The starting design is a nanobody that lies against an anti-sigma factor antagonist from Candidatus Schekmanbacteria, using all three CDRs and part of its framework. The structures and outcomes described here are all computed, and none has been measured.

Target: MEELNKIKKSKQGIFSIVSVSDAIVEDVASEFQKAVSESLERGEVKIILDLTSVPFISSKGLEILLEMHKESQKKGGGIKIASPSEICVDIFYATHLANSLEIYSDIESARRSFL

Starting nanobody: QVQLVESGGGLVQAGGSLRLSCAASGRTSSIVSLGWFRQAPGKERDIVAAIALRSGYIYYADSVKGRFTISRDNAKNTVYLQMNSLKPEDTAVYYCNAQTRRPDTLSAEDSWGQGTQVTVSS

Folding the sequences together gives this model.
């Protein structure tokens, strides 16, 4: 089983923070999906996705993100986006995913939105 | 659907230059980003450079900043990668990527070229 070198998880109270340190494409997208799924299985349903170090997200990555967000919502939570790069923001708007996702400038703002 | 065809790869000595081209055809008006990725043997496919078409923002991987330049020709639906000061570490198959908005859903699609080999000898 491959190690999750690009994905880091941490907790702040009832929130799970998932930080990605590379473009969300191919294997990284699969590792992201696995990391979120594991959090949901443990009942950690309020997730902040930290995109500070993510230069790009592929269409597969967007599909996974939306799917995981919907699964989290079914369990009473959701995925909120923090600190996306300018390219990722453009992609979210150009693909209309910004209509389905809450996007915040930083982790603190995203954390507050759950309260 | 968008089809992508790369060209311009080859063998070059370290310190040399190559210019890659990627011609896009099909539903090109729905493209939201264009970029270049590369994959060395036994490695993951890594992002090299990308352009977000709405804003014009450009990203470069740290390993290529100052040496590689991504550009596009809107009239020809073509994206280019000018690679200068090439190093053996740049040896890889280079892939063009387009991300497109699907017209009837809130979703997107990745399109990839077949790849073009770049080999940099020492």
């Amino acid at each position: 089983m491959e190690e999750l070198n690009k994905i880091k998880k941490s907790k702040q109270g009832i929130f799970s923070i998932v930080s990605v340190s590379d473009a969300i494409v191919e294997d990284v997208a699969s590792e992201f999906q696995k990391a979120v799924s594991e959090s949901l299985e443990r009942g950690e349903v309020k997730i902040i996705l930290d995109l500070t170090s993510v230069p790009f997200i592929s269409s597969k990555g967007l599909e996974i993100l939306l799917e995981m967000h919907k699964e989290s919502q079914k369990k009473g939570g959701g995925i909120k986006i923090a600190s996306p790069s300018e390219i990722c923001v453009d992609i979210f708007y150009a693909t209309h995913l910004a209509n389905s996702l809450e996007i915040y400038s930083d982790i603190e703002s995203a954390r507050r939105s759950f309260l | 659907q968008v089809q992508l065809v790369e060209s311009g790869g080859g063998l070059v000595q370290a310190g040399g230059s190559l210019r890659l081209s990627c011609a896009a055809s099909g539903r090109t008006s729905s493209i939201v980003s264009l970029g270049w990725f590369r994959q060395a043997p036994g490695k993951e496919r890594d992002i090299v450079a990308a352009i977000a078409l709405r804003s014009g923002y450009i990203y470069y991987a740290d390993s290529v900043k100052g040496r590689f330049t991504i550009s596009r020709d809107n009239a020809k639906n073509t994206v280019y990668l000018q690679m200068n000061s090439l190093k053996p570490e740049d040896t890889a198959v280079y892939y063009c990527n387009a991300q497109t908005r699907r017209p009837d859903t809130l979703s997107a699609e990745d399109s990839w070229g077949q790849g073009t080999q770049v080999t940099v000898s020492s």

Numbering runs sequentially along each chain, without an antibody scheme. The binder's framework residues Phe37 and Ile47, with Ala50 of CDR2, cover the target's Phe56, while binder Arg45 pairs with target Glu26. Most of CDR2 faces the target helix bearing Glu86, Ile87 and Asp90, and Val32 of CDR1 rests on target Ala94. CDR3 spans two target patches, one around Ser59 and one at Thr95 and His96.

The first candidate is V32S+S107Y, and the predicted consequence is greatly weakened binding. Binder Val32 had rested on target Ala94 and binder Ser107 had grazed target Thr95, but now no reliable pose emerges. Either lost nonpolar packing or a crowding ring could be responsible.

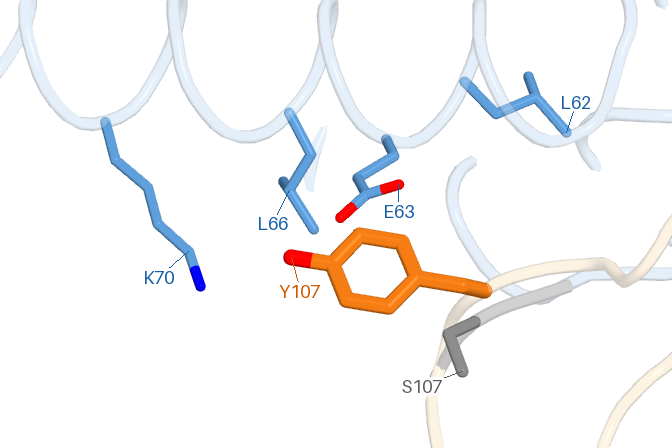
S107Y beside target Leu62, Glu63, Leu66 and Lys70, with the old side chain gray, the new one orange and target residues blue. Only one of the repeated predictions is pictured each time, with dashes for its possible hydrogen bonds; some don't hold up in repeat predictions, and the text doesn't count them.

Under S55G+L106Q, predicted affinity moves upward. Binder Gly55 gives up serine's side-chain hydrogen bond to target Asp90 but keeps the backbone one. Binder position 106 trades packing on target His96 for a hydrogen bond to target Ser100, plausibly a good use of an amide at a polar edge. The credit cannot be divided, and both edits enter the running best.

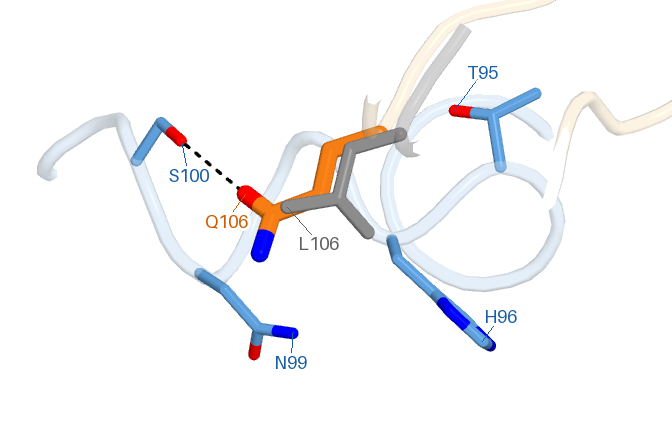
L106Q with target Thr95, His96, Asn99 and Ser100.

For L53W+S107K, modelled binding deteriorates sharply. Binder Leu53 only brushed target Asp90, and tryptophan finds no lasting partner, while Lys107 shifts a marginal contact from target Thr95 to Glu63. Binder Arg54 loses its backbone bond to Asp90 and its packing on target Tyr93 and Ala94, suggesting a disturbed CDR2.

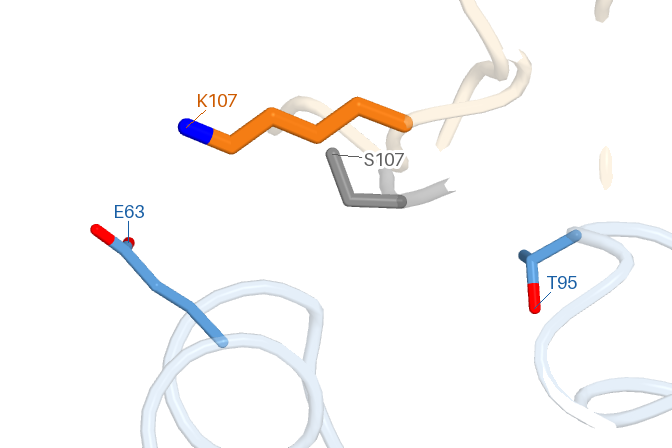
S107K with target Glu63 and Thr95.

L53K alone gives a predicted loss relative to the running best. The lysine makes no stable target contact, and binder Ala52 and Arg54 both lose contacts with target Asp90. Since both replacements unsettle the neighbouring arginine, I suspect Leu53 supports the loop's shape.

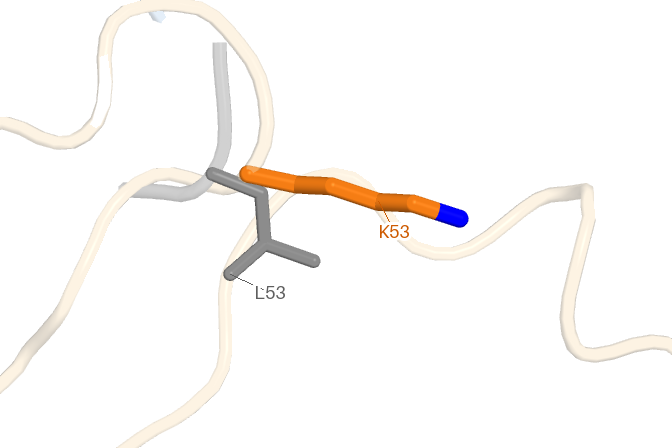
L53K, with no target residue near enough to draw.

The predicted consequence of Q99E is weakened binding. Binder Gln99 hydrogen-bonds to target Ser59 and the backbone of target Ile57. Glutamate still engages Ser59 but drops the Ile57 bond, probably because a carboxylate cannot donate a hydrogen bond as the amide can.

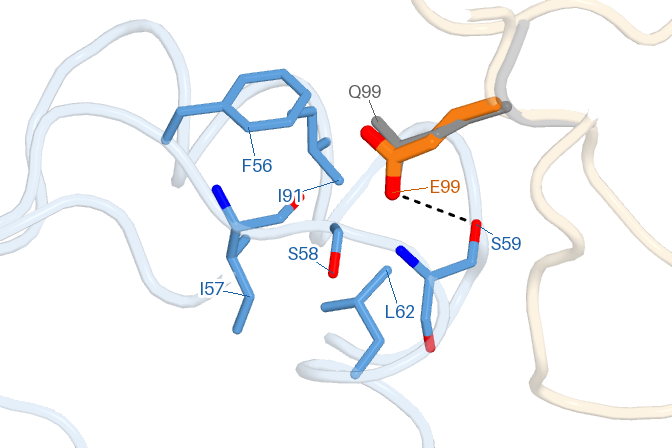
Q99E with target Phe56, Ile57, Ser58, Ser59, Leu62 and Ile91.

Under Y57M+D110F, expected affinity falls steeply. Binder Tyr57 had lain across target Glu86, Ile87 and Asp90, and binder Asp110 had hydrogen-bonded to target Ser59. With a flexible chain replacing the ring and a nonpolar ring replacing the acid, the model finds no convincing pose, and either edit could be the cause.

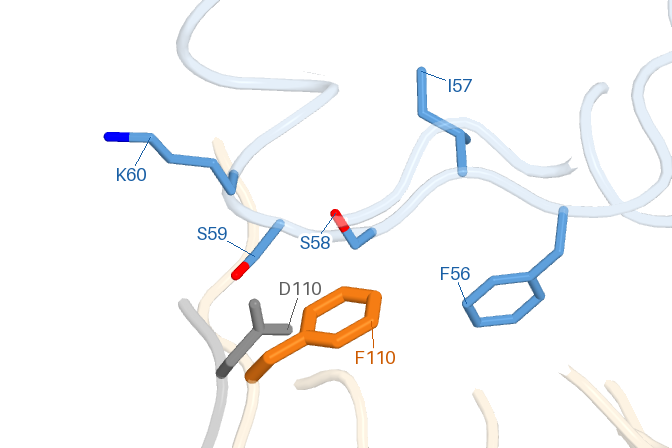
D110F with target Phe56, Ile57, Ser58, Ser59 and Lys60.

With G55Q+Y59L, predicted binding deteriorates badly. Binder Gln55 keeps the backbone bond to target Asp90 and adds packing there and on Ile87, but binder residue 59 leaves target Pro55 for Thr95. The nanobody has docked differently, so the added contacts are no evidence of a better fit.

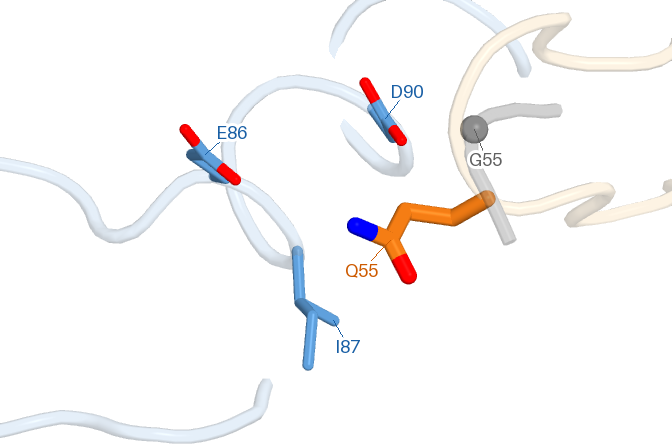
G55Q with target Glu86, Ile87 and Asp90.

R101K comes out roughly at parity with the running best in predicted binding. Arginine lay against target Thr95 and His96, and lysine retains just His96. A long basic side chain of either kind seems adequate, and arginine stays.

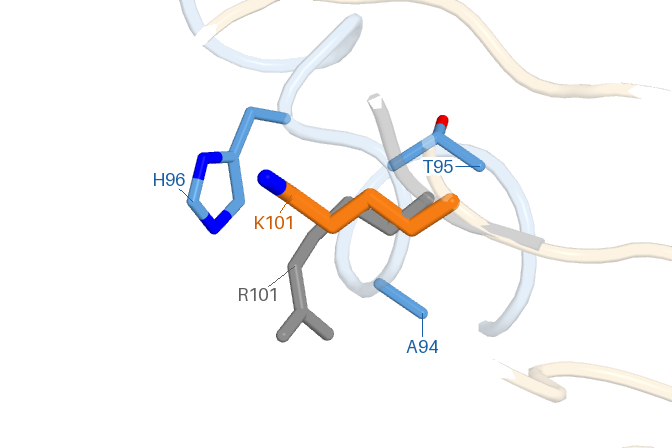
R101K with target Ala94, Thr95 and His96.

G55Y+I58L weakens computed binding. Binder Tyr55 offers only the backbone bond to target Asp90 that glycine already made, and binder Leu58 loses isoleucine's faint touch on target Ile87. Binder Arg54 also loses its salt bridge to Asp90 and its contact with target Ala94, so the loop may have shifted.

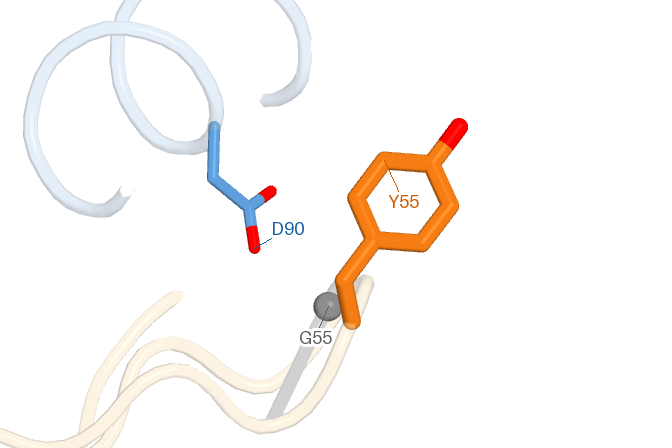
G55Y with target Asp90.

Under S107G, predicted affinity rises. Where serine merely grazed target Thr95, glycine makes a backbone-to-backbone hydrogen bond with it, and binder Gln106 gains packing and a bond to the backbone of target His96. Removing the side chain probably lets CDR3 settle closer, which would also fit the poor showing of the candidates with tyrosine or lysine here. Gly107 is carried forward.

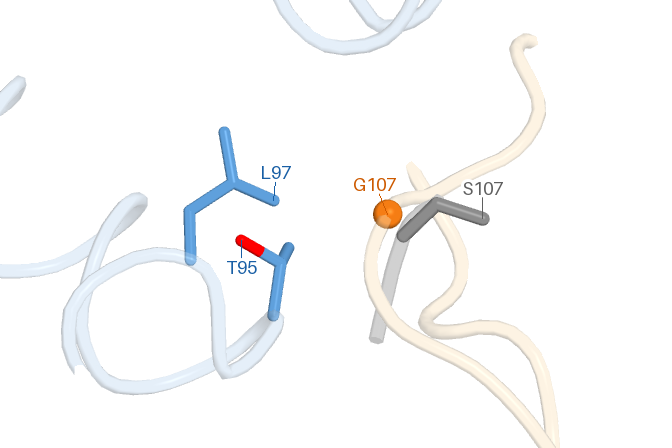
S107G with target Thr95 and Leu97.

For T100V+D110E, modelled binding improves. Binder position 100 has no persistent target contact as either residue. Binder Glu110 packs on target Ser59 and bonds to its backbone, without aspartate's bond to the hydroxyl. These contacts do not explain the gain, and both edits join the running best.

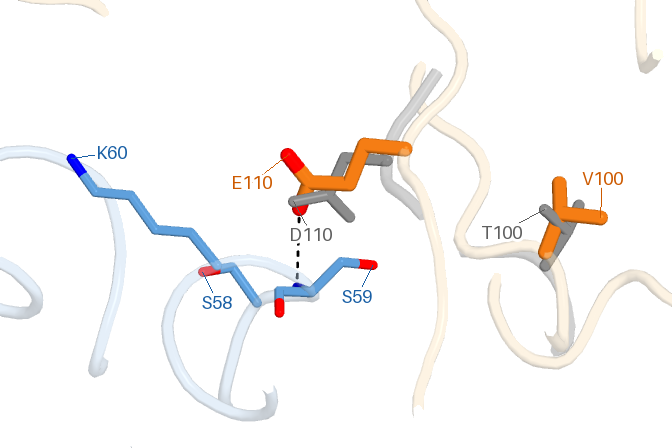
D110E and T100V, with target Ser58, Ser59 and Lys60.

R54G is predicted to be about level with the running best. Glycine sheds the salt bridge to target Asp90 and the packing on Asp90 and Tyr93, keeping only the backbone bond to Asp90. The main chain apparently matters more here than the charge pair, although the running best keeps its arginine.

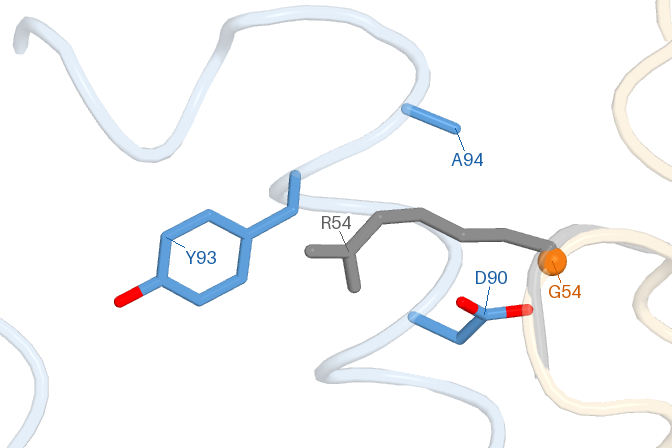
R54G with target Asp90, Tyr93 and Ala94.

The expected consequence of Q99L+E110Y is much weaker binding. Binder Gln99 and Glu110 both hydrogen-bonded to the target segment from Ile57 to Ser59, and without them no dependable pose remains. Greasy or bulky groups likely suit this polar patch poorly.

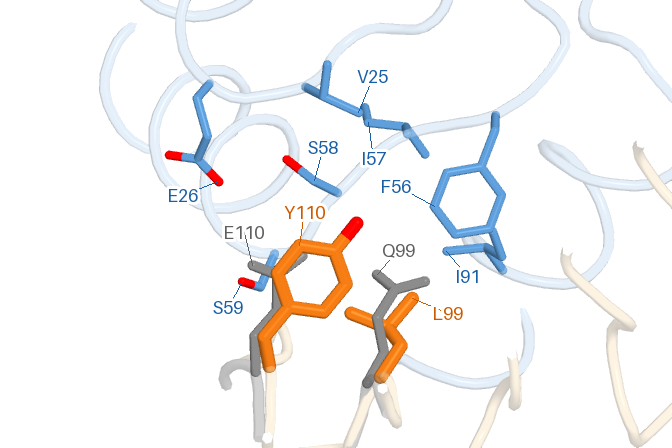
Q99L and E110Y with target Val25, Glu26, Phe56, Ile57, Ser58, Ser59 and Ile91.

Under A50W+E110Y, predicted affinity drops a long way, again without a trustworthy pose. Binder Ala50 sat against target Phe56, where tryptophan may not fit, and Glu110's carboxylate is gone from target Ser59. Every candidate so far with a ring at binder position 110 has lost its pose, though always alongside another edit.

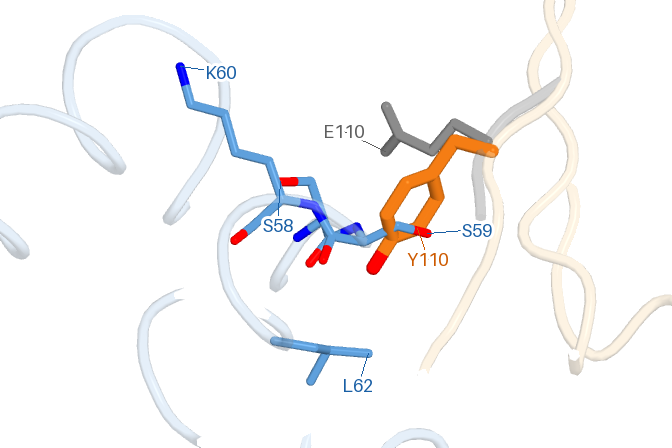
E110Y, laid onto the earlier design's pose, with target Ser58, Ser59, Lys60 and Leu62.

With Y57I+R101Y, computed binding deteriorates. Binder Ile57 still covers target Glu86, Ile87 and Asp90. Binder Tyr101 exchanges arginine's bond to the backbone of target Ala94 for one to His96, and adds packing on Thr95. Meanwhile binder Gln106 loses its bond to the His96 backbone and the Arg45 salt bridge to target Glu26 breaks, which may outweigh the new contacts.

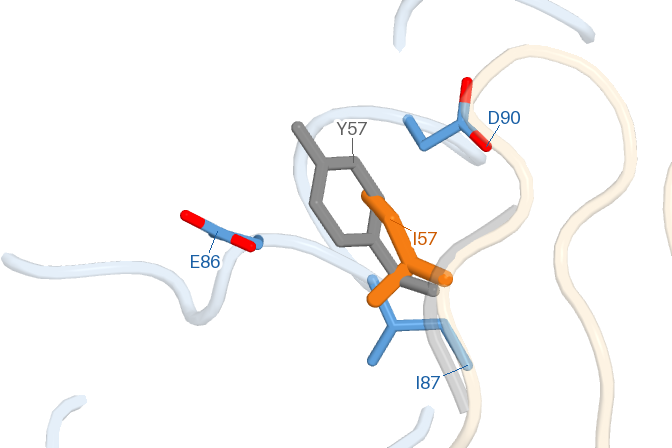
Y57I with target Glu86, Ile87 and Asp90.

Y57V+R101P gives a large predicted loss against the running best. Binder Val57 reaches target Glu86 and Ile87 but no longer Asp90. Binder Pro101 loses both the bond to target Ala94 and the packing on His96, only skimming Ala94 and Thr95. Shorter reach at either site, or proline's constraint on CDR3, could explain it.

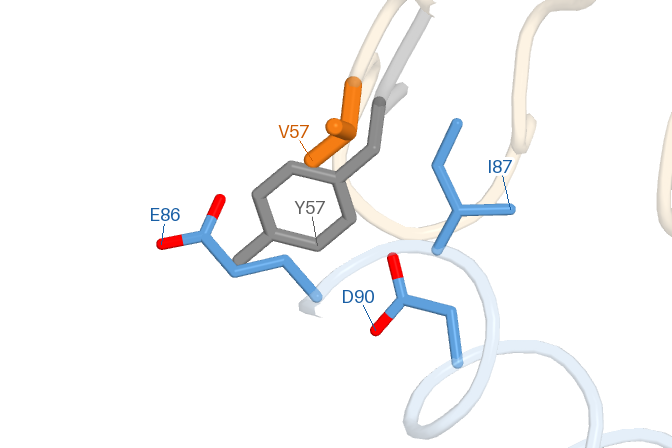
Y57V with target Glu86, Ile87 and Asp90.

Y57F leaves predicted binding essentially preserved. Phenylalanine covers the same target Glu86, Ile87 and Asp90 as tyrosine, so the hydroxyl looks dispensable. The running best is unchanged.

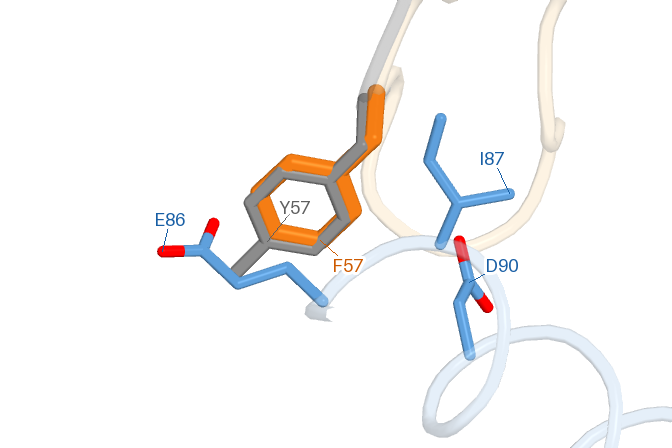
Y57F with target Glu86, Ile87 and Asp90.

The best design overall carries S55G+T100V+L106Q+S107G+D110E. It is predicted to bind far better than the start, with a confidently modelled interface.

Final nanobody: QVQLVESGGGLVQAGGSLRLSCAASGRTSSIVSLGWFRQAPGKERDIVAAIALRGGYIYYADSVKGRFTISRDNAKNTVYLQMNSLKPEDTAVYYCNAQVRRPDTQGAEESWGQGTQVTVSS

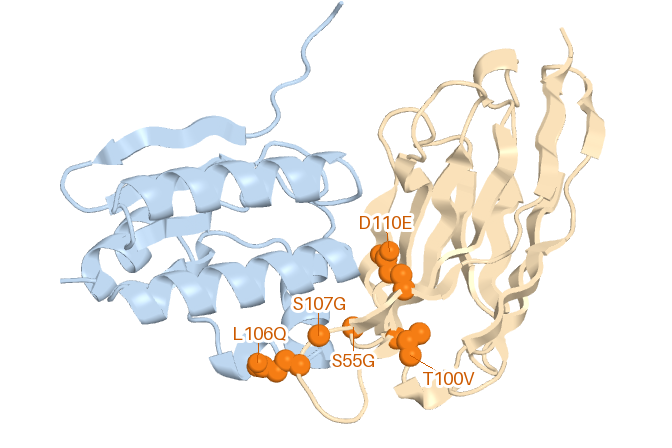
The final complex, with the target pale blue, the binder pale orange and side chains that differ from the start as orange spheres.

Against this target, the predictions favor polar partners for the segment around Ser59, namely an amide at binder position 99 and an acid at 110, with glutamate accompanying Val100 in the best design. At target Thr95, His96 and Ser100, they favor a close approach by CDR3, with glycine at binder position 107, glutamine at 106 and a long basic residue at 101. On the target's Asp90 helix, they favor backbone hydrogen bonds from binder positions 54 and 55, Leu53 beside them, and tyrosine or phenylalanine at 57. The best design also keeps binder Ile47 and Ala50 on target Phe56, Tyr59 on target Pro55, Val32 on target Ala94 and Thr95, and Arg45 paired with target Glu26.

The clearest things to avoid are lysine at binder position 53 and an acid at 99, each predicted to cost binding on its own. Bulk at binder positions 50, 53, 55 and 107, rings at 110, nonaromatic residues at 57 and proline at 101 also look unfavorable, though that evidence comes from paired edits.